# Reading nanobody swaps against a mercury-binding protein

The target is a periplasmic mercury ion-binding protein from Pseudomonadota, or possibly one domain of it.

Target sequence: MKNLILIMSMFISFGVTAAEKTVTLDVPGMFCPTCPITVKKSLINVDGVKDVKVSLKDKTAIVTYEDEAADVEDLTFATENSGYPSTVRK

Its site includes the loop residues M30 to P33 and L56 to D58, the helix residues T34, P36, I37 and K40, and the strand residues V54 and S55.

The binder is a 118-residue nanobody that initially has no reliable pose on the target.

Starting sequence: QVQLVQSGGGLVQAGGSLRLSCAASVRISDDDVMGWYRQAPGKQRELVADILDDGPLIYADSGKGRFTISRDNAKNTVYLQMNRLKPEDTAVYYCHAVFMDDDIEEAWGQGTQVTVSS

Predicted starting complex, target first:
């Protein structure tokens, strides 16, 4: 009984630090109708990515991710490895 | 599953015109890409044209100047107007869509035969 309460107290300490961030990536190499599929798959497979909205019209990917699990360099590396180099829009 | 239902096509003499239509079973949004591919006998499927909400993206050189792609989002429909048809335009034409919702989804129409006789 007392040990379970201590464990629950430690779980309360857990829930504080992760924030979701949203970043826009410019992906100028998206010229084809299926390019967005490849770009989205490369990003959604990055640990910590929660959502990816790709626009072929704007040549952008808007990525929502957990700050503790990923950073923007993980995102740009993923798109580059899929053949679609990207840059962070600041 | 998203369905693309094609209509149009058929047999036409060289110099003639055809209009292909493709209706989507879901709403087409501004970010969605609609297009047409074709596959001639013994050849790989090739892009003919694609379009975004604000206009055409690409016309393949083989049909450039003769083919016009357009879309009507209110009817969830994309069109390919083919003018001055040539025997080498003979192929199965496929409607194609990429939907940019939460799960980016690719869909293909059933195909329609276009035959251009001399």
């Amino acid at each position: 009984m007392k040990n379970l309460i201590l464990i629950m107290s430690m779980f309360i300490s857990f829930g504080v630090t992760a924030a979701e961030k949203t970043v826009t990536l410019d992906v100028p190499g998206m010229f084809c109708p299926t390019c967005p599929i490849t770009v989205k798959k490369s990003l959604i497979n990055v640990d910590g990515v929660k959502d990816v909205k790709v626009s072929l019209k704007d040549k952008t990917a808007i990525v929502t991710y957990e700050d503790e699990a990923a950073d923007v360099e993980d995102l740009t590396f993923a798109t580059e490895n899929s053949g679609y180099p990207s840059t962070v829009r600041k | 599953q998203v369905q693309l239902v094609q209509s149009g096509g058929g047999l036409v003499q060289a110099g003639g015109s055809l209009r292909l239509s493709c209706a989507a079973s879901v709403r087409i949004s501004d970010d969605d890409v609609m297009g047409w591919y074709r596959q001639a006998p013994g050849k790989q499927r090739e892009l003919v044209a694609d379009i975004l909400d604000d206009g055409p993206l690409i016309y393949a050189d083989s049909g450039k100047g003769r083919f016009t792609i357009s879309r009507d989002n209110a009817k969830n429909t994309v069109y390919l107007q083919m003018n001055r048809l040539k025997p080498e335009d003979t192929a199965v034409y496929y409607c194609h869509a990429v939907f940019m919702d939460d799960d980016i989804e690719e869909a293909w129409g059933q195909g329609t035969q276009v035959t251009v006789s001399s």

Residues are numbered sequentially along each chain, without an antibody numbering scheme. Every swap is in the binder, and each step is compared with the running best. All structures and outcomes here are computed, not measured.

## Step 1: L57F

If we introduce L57F, should we expect the binder to improve? Yes, improvement is expected.

A pose emerges in which F57, in CDR2, rests against the target's F31, C32 and L56. A broad aromatic ring plausibly covers this nonpolar patch better than leucine does. This design becomes the running best.

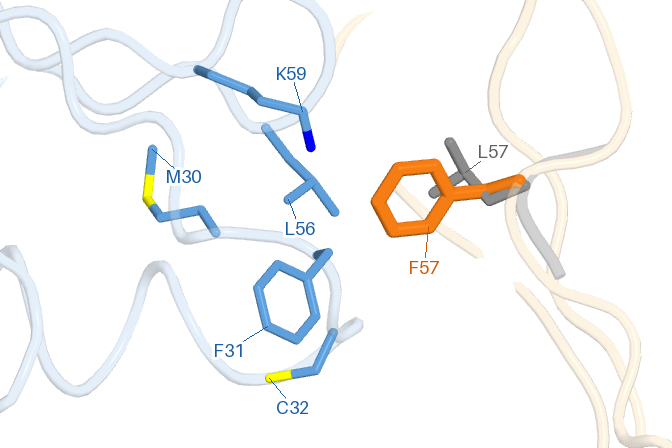
L57F near the target's F31, C32 and L56, with the old side chain gray, the new one orange and target residues blue. Each close-up shows one of several predicted models, with close polar atoms joined by dashes; the description keeps to bonds found in a majority of the models.

## Step 2: L52R

Does L52R improve or worsen predicted binding? It worsens it greatly.

In CDR2, L52 lies against the target's K57. With arginine there, no reliable pose remains, perhaps because a positive charge now sits beside that lysine. L52 stays.

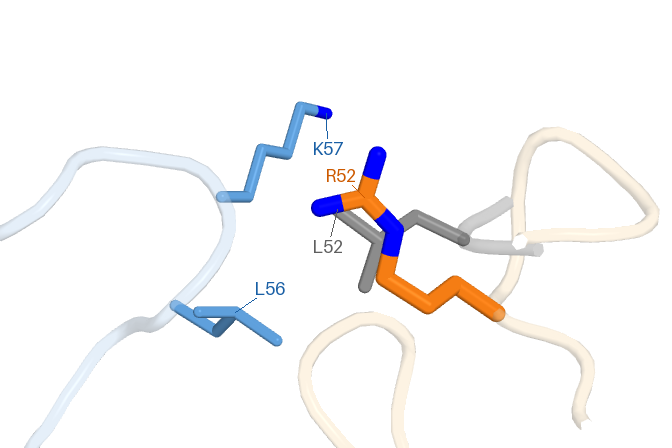
L52R beside the target's L56 and K57.

## Step 3: D31F, V33I, I58L and D102R

Is complex formation favored or disfavored by these swaps? The prediction disfavors it.

Beforehand, the binder's D31 hydrogen-bonds to target S55, its V33 meets target P33 and L56, and its I58 grazes the target's F31 to P33 loop. Binder D102 forms a salt bridge with target K53 and a backbone hydrogen bond with K40. The variant has no dependable pose and is dropped. Charge reversal near lysines may hurt, but no swap is isolated.

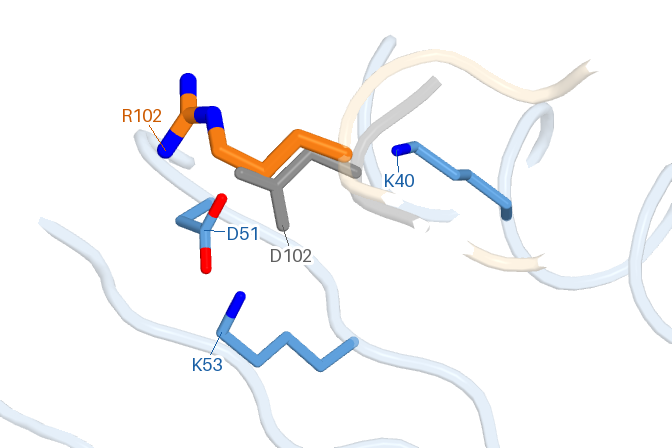
D102R laid onto the earlier pose, near the target's K40, D51 and K53.

## Step 4: M100E

Would the M100E variant lose grip on the target? Yes, its grip is predicted to loosen.

M100, in CDR3, nestles against the target's P36 and L56, and the pose becomes uncertain with glutamate. In this setting, the nonpolar contact may be lost without compensation. The running best is unchanged.

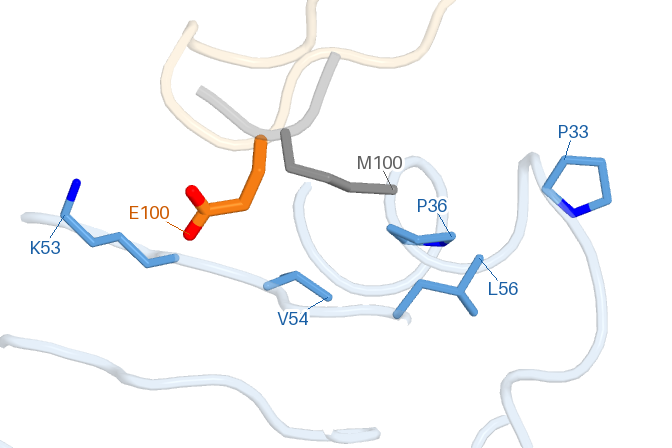
M100E near the target's P36, V54 and L56.

## Step 5: D31R, V33S, G55E and M100E

Should we expect this combination to improve the binder? Yes, improvement is expected.

In CDR1, R31 keeps the hydrogen bond to target S55 and adds a salt bridge to target D58. The smaller binder S33 only brushes target P33 and L56, while binder position 55 still makes no lasting contact. E100 gives up methionine's contacts to lie against target S55 and hydrogen-bond with it. Elsewhere, binder L52 gains target L56, binder I58 settles on target P33, and binder D103 pairs with target K40.

M100E hurts alone, so its effect appears to depend on its companions. No single swap earns the credit, and all four enter the running best.

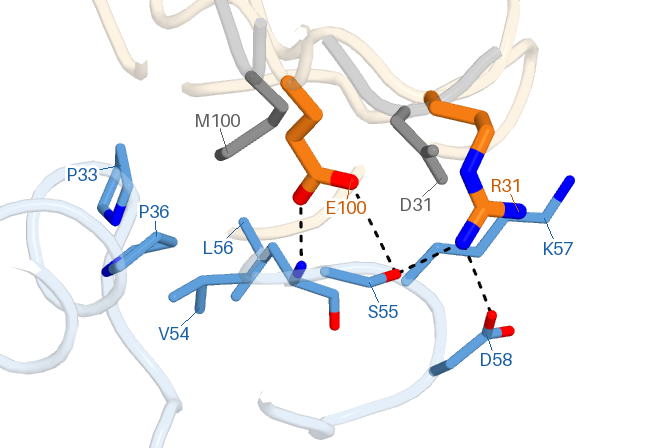
M100E and D31R near the target's S55, L56, K57 and D58.

## Step 6: F57I

Does F57I improve or worsen modelled binding? It worsens it sharply.

The binder's ring covers target F31, C32 and L56, whereas isoleucine yields no trustworthy pose. Being hydrophobic is apparently not enough here, and shape probably matters. F57 stays.

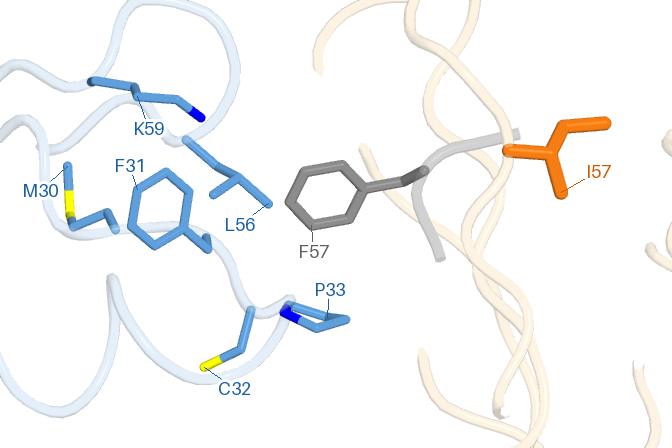
F57I beside the target's F31, C32 and L56.

## Step 7: R31Y, L52V, F57W and I104K

Is the complex favored or disfavored by this set? It is strongly disfavored in the prediction.

The swaps remove the charge facing target D58, shorten the side chain on target L56 and K57, and enlarge the ring on target F31. In CDR3, lysine replaces I104, which lies against target I37 and K40. No clear pose survives. Any of these could be responsible, and none is kept.

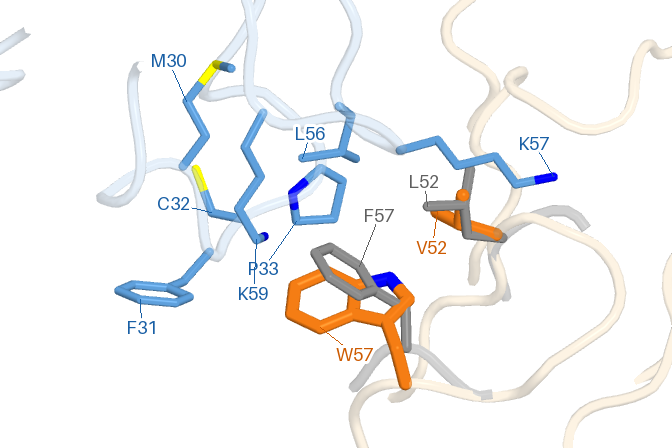
F57W and L52V laid onto the earlier pose, near the target's F31, C32, L56 and K57.

## Step 8: R31D, E55N, F57L and E100D

Would this variant lose grip? Yes, its predicted grip loosens considerably.

The binder gives up R31's pairing with target D58 and F57's ring, and its E100, which reaches target S55, is shortened. Binder E55 has no stable contact to lose. The pose becomes unreliable, with no way to apportion the cause, and the set is discarded.

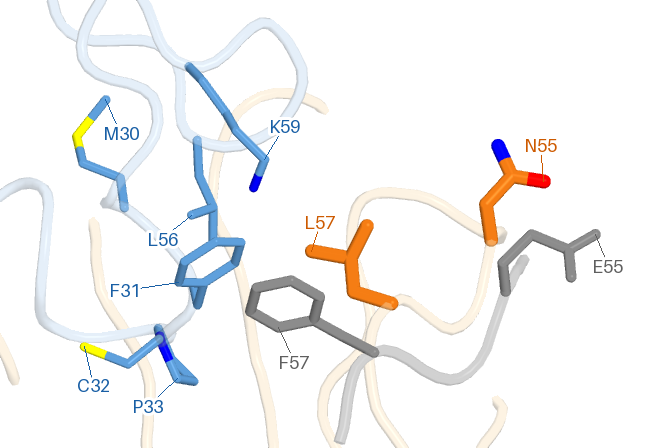
F57L and E55N near the target's F31, C32 and L56.

## Step 9: R31D, E55D, F57L and I58N

Should we expect these swaps to improve the binder? No, expect no meaningful change.

Binder D31 loses target S55 and D58 and only skims K57, while binder D55 remains out of steady contact. L57 moves from the patch F57 occupies to target P33. N58 trades packing on P33 for a hydrogen bond to the backbone of target F31. Binder S33 and V98 also settle on P33, while binder L47, D53 and V98 lose target P33, K57 and I37, respectively.

R31D and F57L also appear in step 8, so this rearranged interface may be compensating for them. The running best stands.

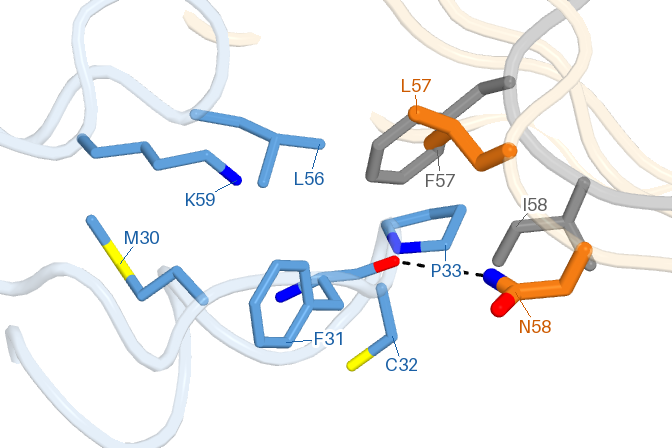
F57L and I58N near the target's F31, C32 and P33.

## Step 10: D30N, V98I, D102S and E106S

Do these swaps improve or worsen predicted binding? They worsen it substantially.

Binder D30 and D102 form salt bridges with target K57 and K53, and binder V98 and E106 lean on target I37. The variant cannot be placed with confidence and is set aside. Removing three acids from a binder facing several lysines may contribute, as may crowding at I37.

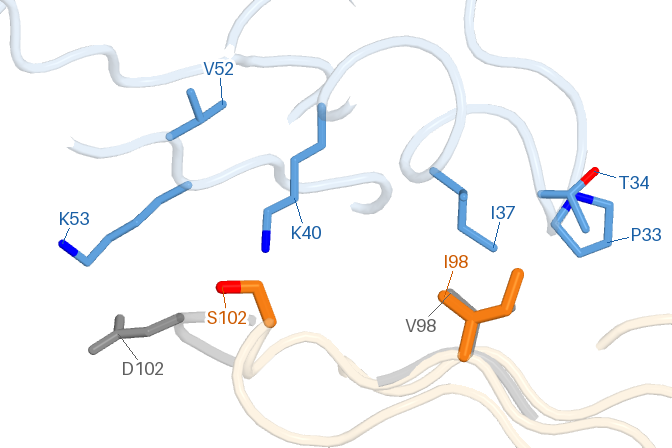
D102S and V98I laid onto the earlier pose, near the target's I37, K40 and K53.

## Step 11: I104L

Is complex formation favored or disfavored by I104L? The prediction favors it.

Binder I104 touches target I37 and K40; L104 keeps both and also reaches P36 and V54. Leucine branches farther from the backbone, which may let it fit between helix and strand. The gain comes even though binder D102 loses its bonds to target K40 and K53. L104 joins the running best.

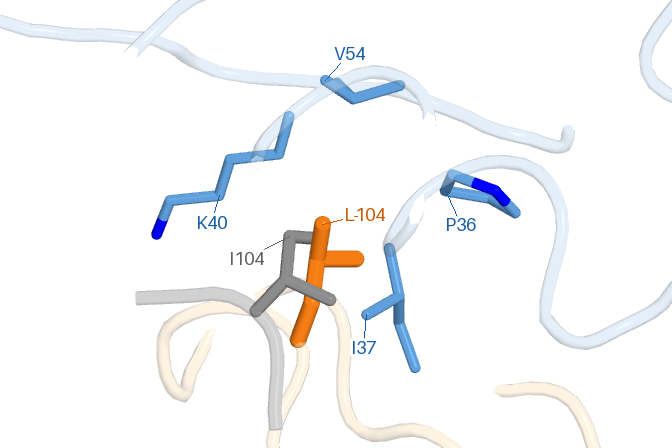
I104L among the target's P36, I37, K40 and V54.

## Step 12: D30W, F57R, D103R and L104E

Would this variant lose grip? Yes, a much looser grip is predicted.

Binder W30 rests on target K57 in place of a salt bridge, and binder D53 loses its bridge to that lysine too. R57 exchanges nonpolar packing for a hydrogen bond to the backbone of target F31. R103 loses target K40, and E104 makes no lasting contact where leucine fitted.

Binder D102 now pairs with target K40 but sits near the like-charged D51, and binder E105 touches target I37. These new contacts seem a poor trade, and nothing is carried forward.

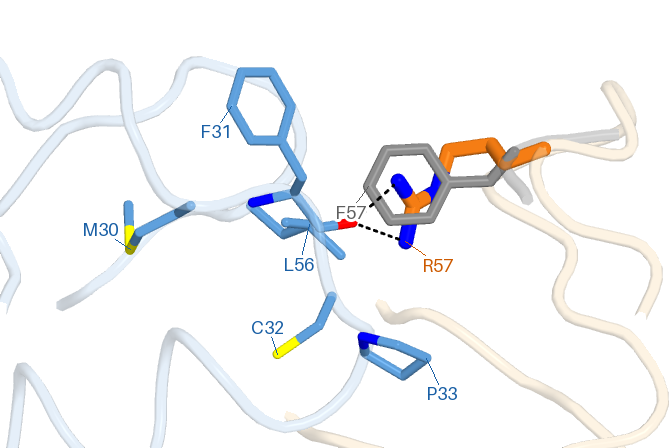
F57R beside the target's F31, C32 and L56.

## Step 13: D30W, D50Y, D53E and D103Q

Should we expect improvement from this set? No, expect a steep decline.

Binder D30 and D53 pair with target K57, and binder D103 with target K40. Binder D50 sits against target P33. With all four changed, no convincing pose appears. Lost charge pairing and added bulk are both plausible causes, and the aspartates stay.

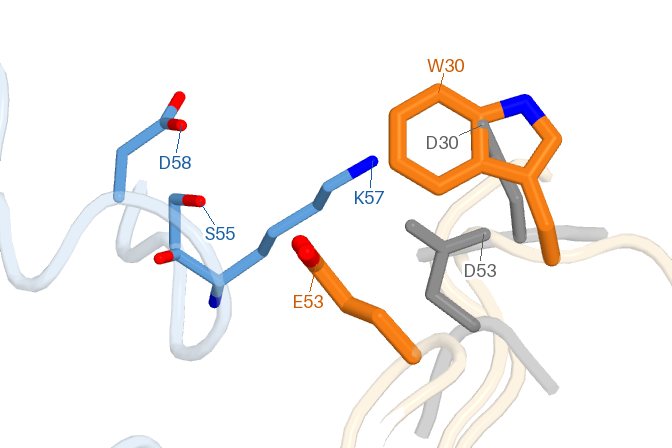
D53E and D30W laid onto the earlier pose, near the target's S55, K57 and D58.

## Step 14: R31D, S33A, V98I and E106D

Do these swaps improve or worsen computed binding? They worsen it markedly.

Binder R31 bonds with target S55 and D58, binder S33 grazes target P33 and L56, and binder V98 and E106 meet target I37. The variant has no settled pose and is rejected. R31D is tolerated in step 9, so charge reversal may not be the whole explanation. V98I also appears in step 10, but never alone.

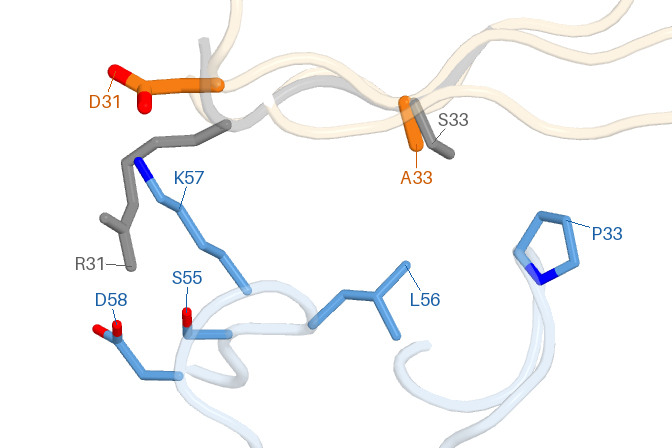
R31D and S33A laid onto the earlier pose, near the target's P33, S55, L56 and D58.

## Step 15: D103W

Is the complex favored or disfavored by D103W? It is disfavored in the prediction.

In CDR3, the salt bridge to target K40 gives way to a backbone hydrogen bond with the same residue. This single swap suggests that the lysine prefers an opposite charge to a bulky ring. D103 stays.

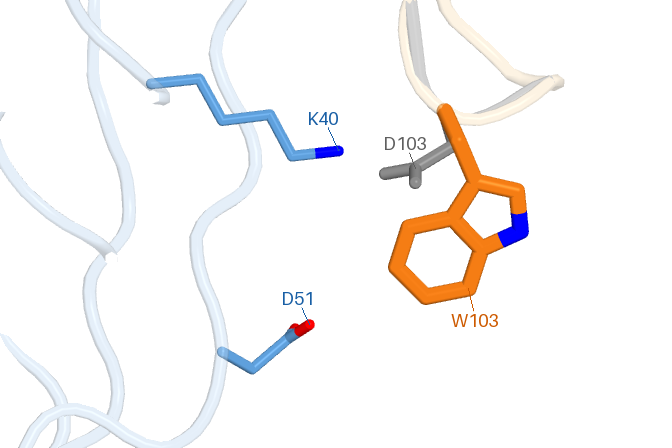
D103W near the target's K40 and D51.

## Step 16: D30L, R31G, L104V and E106R

Would this variant lose grip? Yes, its modelled grip weakens greatly.

The CDR1 swaps remove the charges facing target K57 and D58. In CDR3, valine shortens the side chain reaching target P36 and V54, and arginine replaces the glutamate on target I37. No reliable pose remains to separate these effects, and the running best holds.

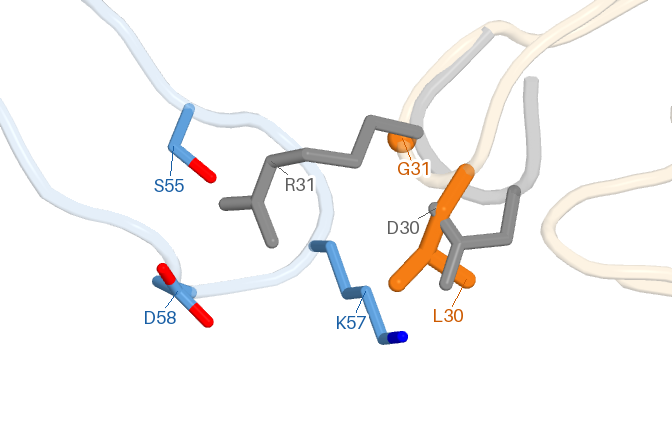
R31G and D30L laid onto the earlier pose, near the target's S55, K57 and D58.

## Step 17: S33E, D50E, L52Y and L104R

Should we expect these swaps to improve the binder? No, expect a large decline.

Every swap adds bulk. Binder S33 and D50 lie by target P33, binder L52 by target L56 and K57, and binder L104 by the target helix. The pose becomes uncertain, possibly through crowding or through placing arginine near target K40. The set is dropped.

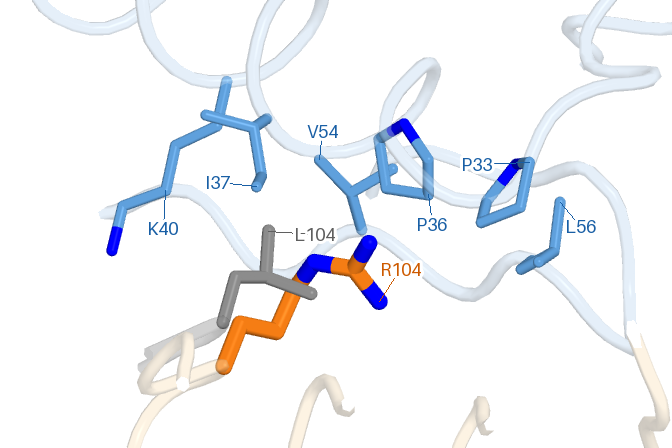
L104R laid onto the earlier pose, among the target's P36, I37, K40 and V54.

## The resulting design

The overall best is the step 11 design, carrying D31R, V33S, G55E, L57F, M100E and I104L. Its predicted binding is far better than the start's, although confidence in the interface is only moderate.

Final sequence: QVQLVQSGGGLVQAGGSLRLSCAASVRISDRDSMGWYRQAPGKQRELVADILDDEPFIYADSGKGRFTISRDNAKNTVYLQMNRLKPEDTAVYYCHAVFEDDDLEEAWGQGTQVTVSS

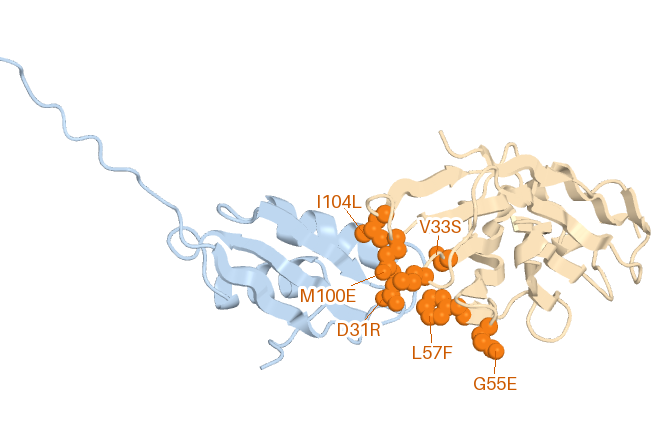
The whole final complex, with the target pale blue, the binder pale orange and side chains that differ from the start as orange spheres.

## What this target wants

The predictions favor two nonpolar anchors on the binder: phenylalanine at 57 against target F31, C32 and L56, and leucine at 104 against target P36, I37, K40 and V54. Isoleucine does worse at both, so shape appears to count. Binder L52 adds packing on target L56 and K57, while binder L47, D50 and I58 surround target P33, and binder V98 and E106 meet target I37.

They also favor complementary charges. Binder D103 pairs with target K40, binder D30 and D53 with target K57, and binder R31 with target D58. Only D103 is tested alone, and step 9 shows that a rearranged interface can do without R31 and F57. Binder E100, against target S55, is favored only in combination.

On these predictions, avoid arginine at binder position 52, isoleucine at 57 and tryptophan at 103. Be wary, too, of charging either anchor or removing several lysine-facing acids together, though that evidence comes only from combined swaps.